# Nanobody replacements at a charged patch of a DUF4242 protein

A surface that mixes charged side chains, aromatic rings and exposed loop backbone poses a chemical problem: a binder has to cover the greasy parts while giving the polar groups partners in place of the water they lose. This site on a DUF4242 domain-containing protein posed that problem to a nanobody. Every structure and outcome described here was computed, and none was measured.

Target sequence: MATRTFTPEQLEEFDVPYTNLHDEQVDSRRWADTRRCVFRAPDDGKTYEVTYQVPATEHQECDTWFDQDQITAAEVEQVPVTVMQWKPCT

Starting nanobody: EVQLLESGGGEVQPGGSLRLSCAASGFTLSEYVMSWYRQAPGKQREWVSVILRRGTTYYAESVKGRFTISRDNAKNTLYLQMSSLRAEDTAVYYCTSLSRPEDPGLPAKEYWGQGTLVTVKP

Modelled complex:
């Protein structure tokens, strides 16, 4: 699995997580929601995913990058998937 | 309605120069991340260059030193100045924009132009 490490300063320069290709909530805690962001890194044109957090309410504060100095991001690509579904018999 | 309209493509000899333009409408160009992509016949689309909202630029290694991305905010137009053109630069070139959502929980919208053909003759 190909990965790249980013600093919070690089991600701020790239306007991550605001400038994103996809964003979804993946967890919720008392004080913060955890989100997954897919973004294109401007300096290499490749697509990565990172996890970040936002305050669960307007009255809470949290560090976007979990107080990390280095954020490891997996290189990702969009791929089709086939899923099995249970459907009524015709 | 967001629209991107590329122009300036054509035929050129190796070593020649062209300037591509991308007229943007429906949004303020300097508020979006603006990029150039290209697609050669039979190949996958390839990133070429980007200009960030604050004006910082980056280039694919294959074009670094030969291509220059720029913008004219008064004309709401993106440019790609291409020089020292090579046969491998032959492709349809696309202008793209990526919006900035106010809330990171919302996805950005990616917009593409129709493309302009650049042919570098052997």
């Amino acid at each position: 699995m190909a990965t790249r490490t980013f600093t919070p300063e690089q991600l701020e320069e790239f306007d991550v997580p605001y400038t994103n290709l996809h964003d979804e909530q993946v967890d919720s805690r008392r004080w913060a929601d955890t989100r997954r962001c897919v973004f294109r890194a401007p300096d290499d044109g490749k697509t990565y995913e990172v996890t970040y957090q936002v305050p669960a309410t307007e009255h809470q504060e949290c560090d976007t990058w979990f107080d990390q100095d280095q954020i490891t991001a997996a290189e990702v690509e969009q791929v089709p998937v086939t899923v099995m579904q249970w459907k009524p018999c015709t | 309605e967001v629209q991107l309209l590329e122009s300036g493509g054509g035929e050129v000899q190796p070593g020649g120069s062209l300037r591509l333009s991308c007229a943007a409408s429906g949004f303020t160009l300097s508020e979006y991340v603006m990029s150039w992509y290209r697609q050669a016949p039979g190949k996958q689309r390839e990133w070429v260059s980007v200009i960030l909202r604050r004006g910082t630029t980056y280039y694919a290694e294959s074009v670094k030193g030969r291509f220059t991305i720029s913008r004219d905010n008064a004309k709401n137009t993106l440019y790609l100045q291409m020089s020292s053109l090579r046969a491998e630069d032959t492709a349809v070139y696309y202008c793209t924009s990526l919006s900035r959502p106010e809330d990171p929980g919302l996805p950005a919208k990616e917009y593409w132009g129709q493309g302009t053909l650049v042919t570098v003759k052997p």

Each round made one replacement in the incumbent, the best design up to that point. Numbering runs sequentially along each chain, not by an antibody scheme, and residues belong to the nanobody unless labelled as the target's.

## Round 1: D103→N

D103, in CDR3, only grazed target Y18. Our model estimated that D103→N left binding about the same, and the starting design remained the incumbent. Asparagine made the same faint contact, suggesting that the negative charge mattered little here.

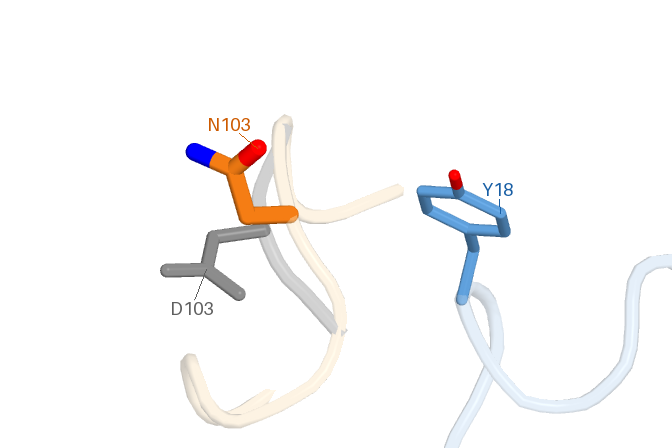
D103→N near target Y18, with the old side chain gray, the new one orange and the target's residues blue. Dashes in these pictures mark polar contacts in a single prediction; a bond that most other predictions lack is treated as absent in the text.

## Round 2: P107→T

P107, also in CDR3, lightly brushed target N20 and L21. The P107→T variant was predicted to bind better and became the incumbent. Threonine rested against target H22 and hydrogen-bonded to the backbone of target D23. Nearby, P104 traded target P17 for target V54, and the G105 backbone gained a hydrogen bond to target Y52. Threonine's hydroxyl and freer backbone probably helped the loop settle.

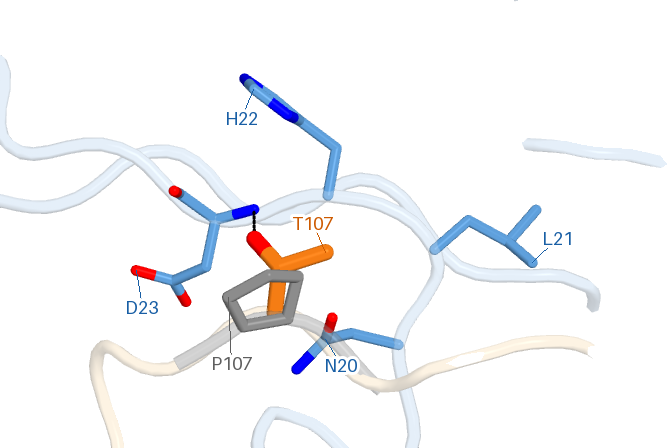
P107→T beside target N20, L21, H22 and D23.

## Round 3: P101→H

Another CDR3 proline, P101, made marginal contact with target Y18 and N20. Set against the incumbent, P101→H underperformed in the prediction and was dropped. Its backbone hydrogen-bonded to that of target Y18, and R100 gained contact with target T19. These gains did not explain the result, although losing proline's rigidity may have carried a cost in this version of the loop.

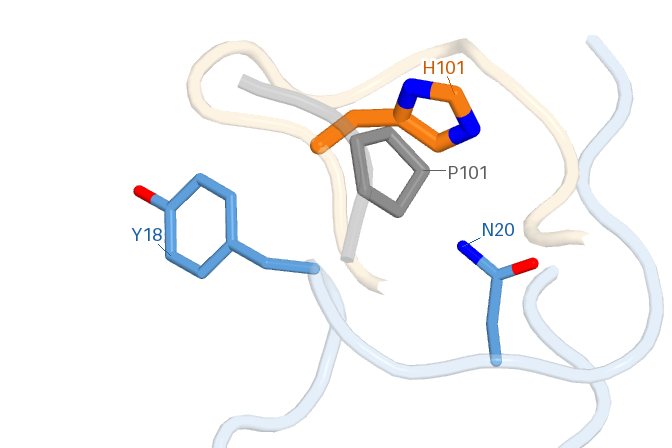
P101→H with target Y18 and N20.

## Round 4: R100→Y

In CDR3, R100 lay against target D15 and Y18 and formed a salt bridge with that aspartate. The model estimated that R100→Y greatly diminished binding, so arginine stayed. Tyrosine touched the same residues without the salt bridge, which suggested that a neutral ring could not substitute for arginine's guanidinium group.

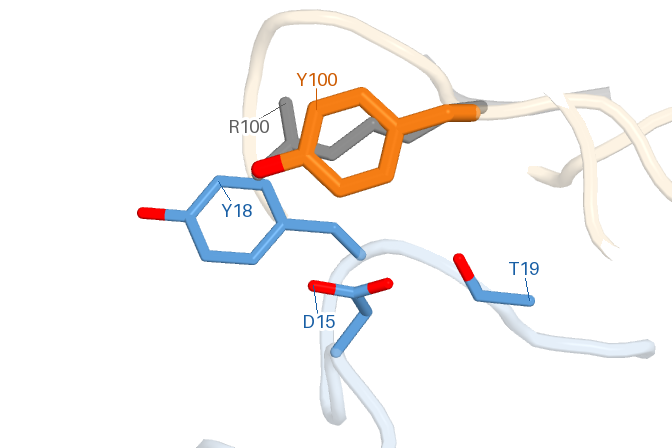
R100→Y with target D15, Y18 and T19.

## Round 5: E102→R

E102 of CDR3 scarcely reached target Y18. For the E102→R variant, predicted binding was essentially no different, and the incumbent stood. Arginine remained just as peripheral, which probably explained why reversing the charge had so little effect.

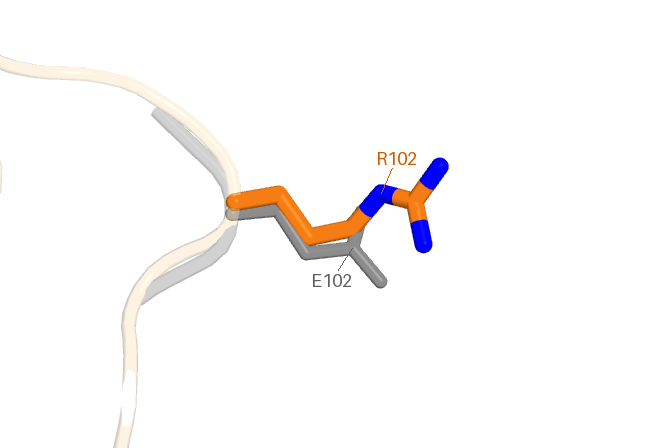
E102→R, with no target residue close enough to be drawn.

## Round 6: P101→Q

Glutamine next replaced P101, at the fringe of target Y18 and N20. In the computed comparison, P101→Q fell behind the incumbent and was discarded. Like histidine, it made a main-chain hydrogen bond to the backbone of target Y18, while L98 gained contact with target N20. Again, the new bond may not have repaid the loss of proline's constraint.

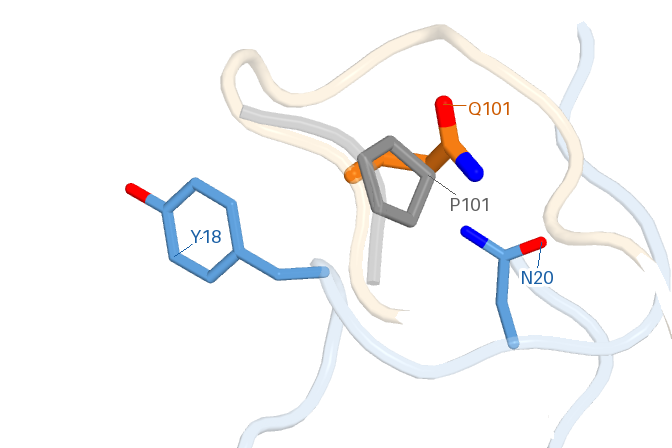
P101→Q with target Y18 and N20.

## Round 7: L106→T

L106, in CDR3, hydrogen-bonded to target N20 through its backbone. By the model's estimate, L106→T hardly changed binding, and leucine was retained. Threonine kept the same bond, consistent with a position that worked mainly through its main chain.

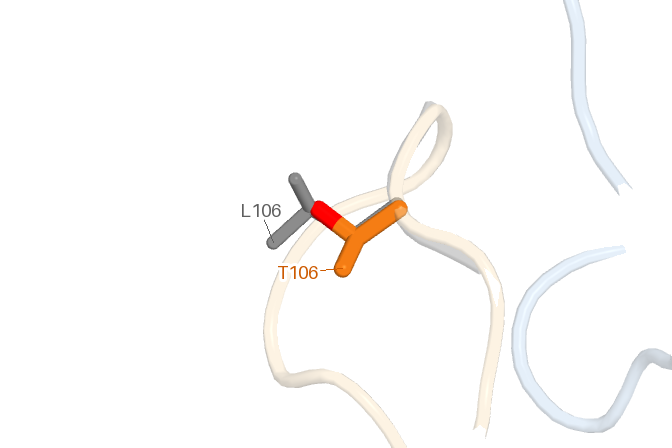
L106→T, with no target residue near enough to appear.

## Round 8: R100→L

Leucine took the place of R100, which contacted target Y18 and paired with target D15. The R100→L variant was predicted to bind far worse and was set aside. Leucine lay against target D15, Y18 and T19, but the salt bridge vanished and T107 lost contact with target H22. A hydrocarbon was probably a poor partner for the carboxylate.

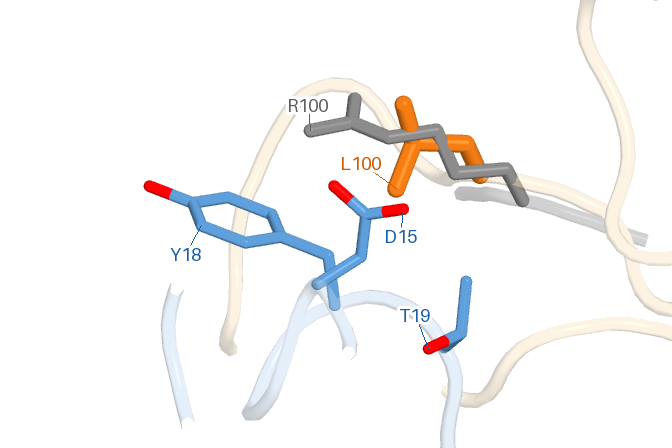
R100→L with target D15, Y18 and T19.

## Round 9: R100→K

Lysine was then tried at R100, the neighbour of target D15 and Y18. Against the incumbent, R100→K fell far short in the prediction and was not kept. Lysine preserved both the packing and the salt bridge, but other contacts shifted. G105 lost its backbone hydrogen bonds to target R35 and Y52, P104 left target V54 for target P17 and a backbone bond to target Y52, and L52 met target E13. Positive charge alone seemed insufficient; arginine's reach and flat, branched tip may also have helped position the loop.

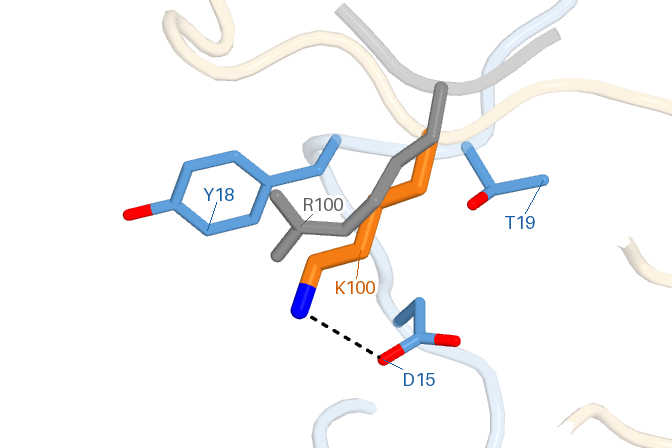
R100→K with target D15, Y18 and T19.

## Round 10: A108→Y

A108, in CDR3, sat against target N20 and hydrogen-bonded to it through the backbone. Our model estimated that A108→Y sharply weakened binding, and the incumbent held. The variant could not be placed reliably, so its contacts were unknown. A bulky ring may simply not have fitted so close to the target.

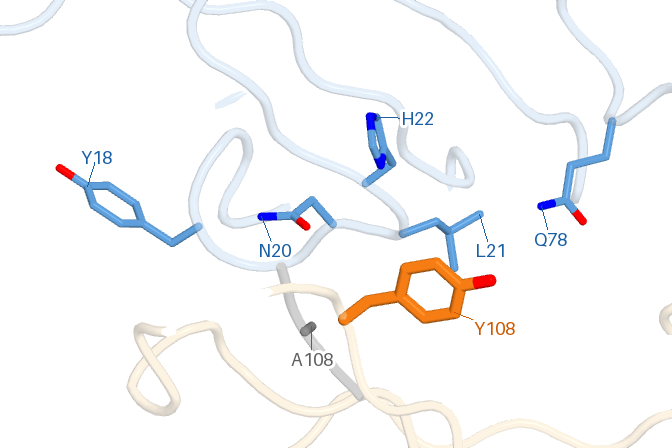
A108→Y with target Y18, N20, L21, H22 and Q78.

## Round 11: R100→N

Asparagine replaced R100 at its contact with target D15 and Y18. For the R100→N variant, modelled binding was far worse, so arginine remained. The short amide only skimmed target Y18 and made no salt bridge. P104 also lost target V54, and G105 its bonds to target R35 and Y52. Asparagine apparently lacked both the length and the charge for this spot.

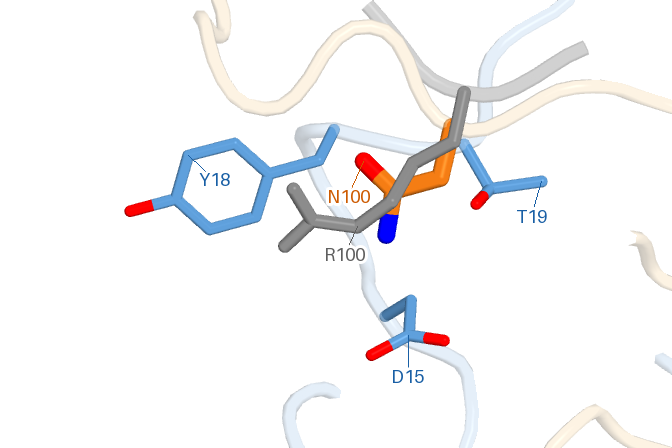
R100→N with target D15, Y18 and T19.

## Round 12: Y58→L

In the incumbent's CDR2, Y58 hydrogen-bonded to target E13 and nestled against target F14, P42 and D43. Y58→L underperformed the incumbent by a wide computed margin and was dropped. No trustworthy structure emerged to explain this, though leucine offered neither tyrosine's broad aromatic face nor its hydroxyl.

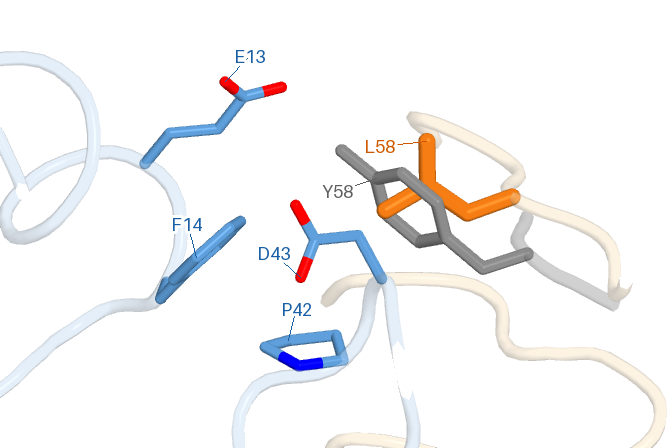
Y58→L with target E13, F14, P42 and D43.

## Round 13: A108→G

Glycine removed the methyl group of A108, the residue that touched target N20 and bonded to it through the main chain. The model estimated that A108→G boosted binding, and it joined P107→T in a new incumbent. Glycine kept that hydrogen bond and added a backbone-to-backbone bond with target N20. L98 also reached target N20, and E110 met target L21. A smaller, more flexible residue probably let the chains approach more closely.

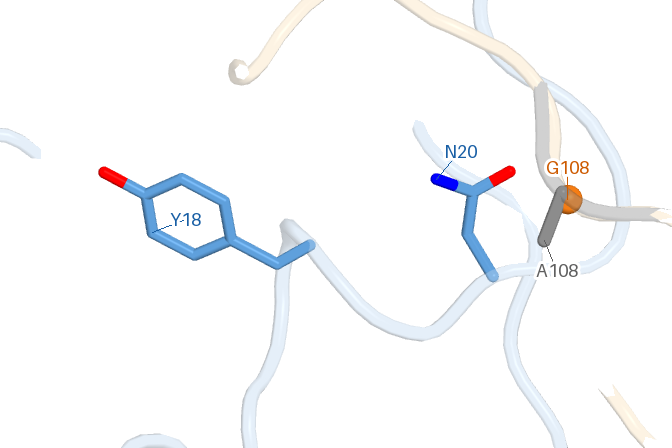
A108→G with target Y18 and N20.

## Round 14: R100→Y

In the new incumbent, R100 still touched target Y18 and formed its salt bridge with target D15. The R100→Y variant was again predicted to bind far worse and was discarded. Tyrosine kept only the packing. R54 picked up a salt bridge to target D15 and a hydrogen bond to the backbone of target E12, but pairing the aspartate from elsewhere apparently did not compensate.

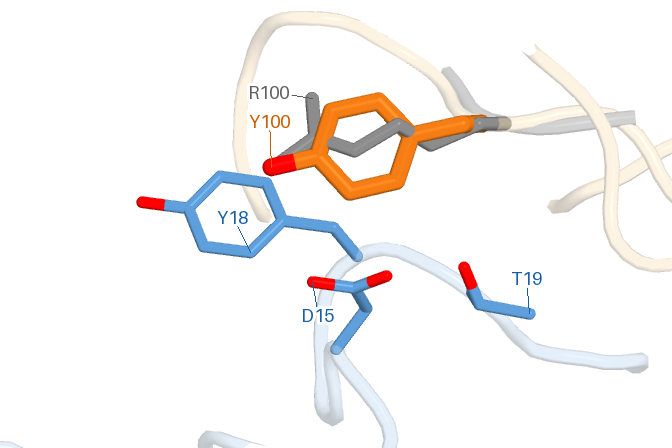
R100→Y beside target D15, Y18 and T19.

## Round 15: P101→H

P101, still in glancing contact with target Y18 and N20, was replaced by histidine with G108 now present. P101→H roughly matched the incumbent in the prediction and was not adopted. As in round 3, it bonded backbone to backbone with target Y18, and R100 reached target T19. These contacts did not explain the different outcome; the cost of losing proline seemed to depend on the rest of the loop.

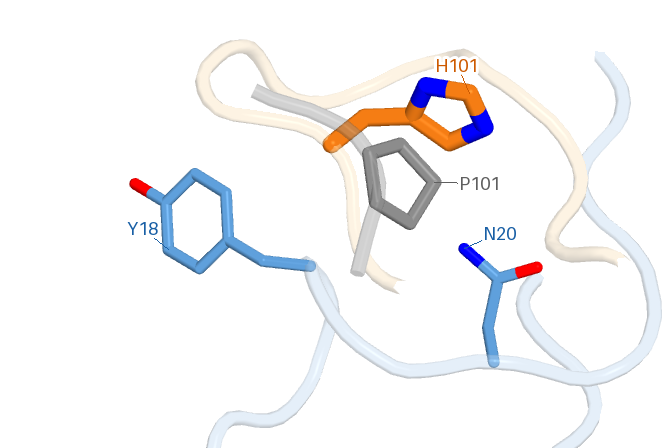
P101→H beside target Y18 and N20.

## Round 16: T56→I

T56, in CDR2, just brushed target E13. Our model estimated that T56→I made little difference to binding, and threonine stayed. Isoleucine leaned more fully on target E13, but extra hydrocarbon beside a charged residue probably offered little reward.

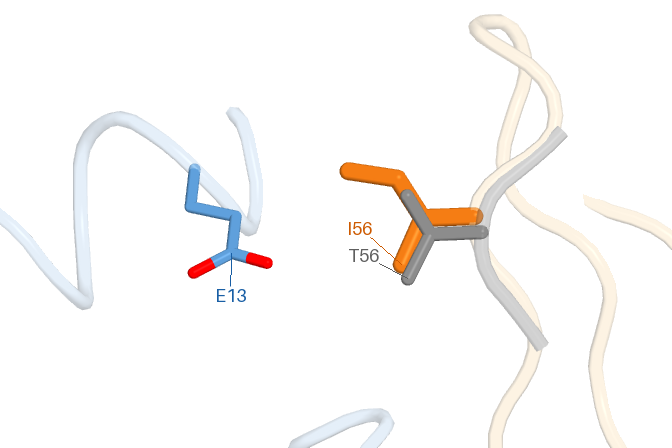
T56→I with target E13.

## Round 17: G108→N

G108 held target N20 through backbone hydrogen bonds. Compared with the incumbent, G108→N fared far worse in the prediction and was rejected. Asparagine hydrogen-bonded to the backbone of target Y18 and N20, pressed against target T19 and N20, and kept a main-chain bond to the latter. However, the backbone-to-backbone bond disappeared, as did the contacts of W47 with target D43, L98 with target N20 and E110 with target L21. The side chain probably acted as a wedge despite its own new bonds.

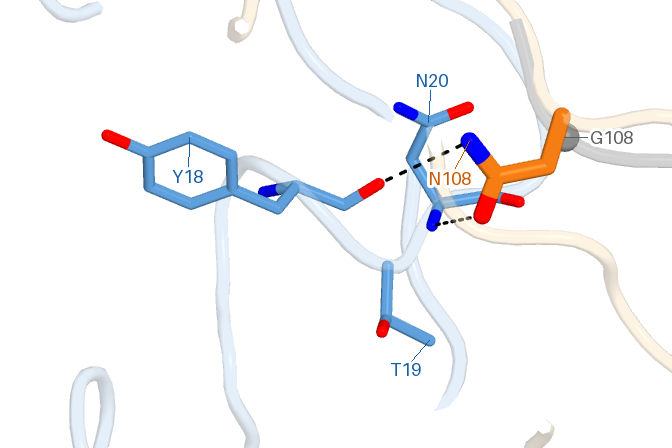
G108→N with target Y18, T19 and N20.

## The resulting design: P107→T/A108→G

The best design overall carried P107→T/A108→G. It was predicted to bind far better than the start, with moderate confidence in its modelled interface.

Final nanobody: EVQLLESGGGEVQPGGSLRLSCAASGFTLSEYVMSWYRQAPGKQREWVSVILRRGTTYYAESVKGRFTISRDNAKNTLYLQMSSLRAEDTAVYYCTSLSRPEDPGLTGKEYWGQGTLVTVKP

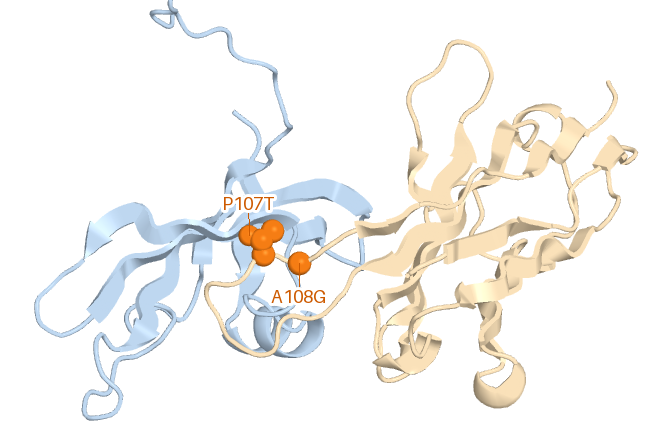
The whole final complex, with the target pale blue, the nanobody pale orange and the side chains that differ from the start as orange spheres.

## What the predictions favored

The predictions favored a CDR3 lying close along the target loop around target Y18 and N20. Position 100 needed arginine facing target D15, since tyrosine, leucine, asparagine and even lysine were all far worse. Position 108 did best with glycine, while tyrosine and asparagine were heavily penalized. At 107, threonine reached target H22 and D23 and was preferred to proline. In CDR2, aromatic Y58 was strongly preferred to leucine against target F14, P42 and D43.

Other contacts went untested, including Y37 and E110 with target R40, R53 with target D15, and W47, V50 and L52 along the target's P42–G45 stretch. Positions 56, 102, 103 and 106 tolerated the replacements tried without benefit, and nothing tried at 101 beat proline. Above all, the predictions argued against giving up R100 or Y58 and against adding bulk at 108, even when the new side chain made extra contacts.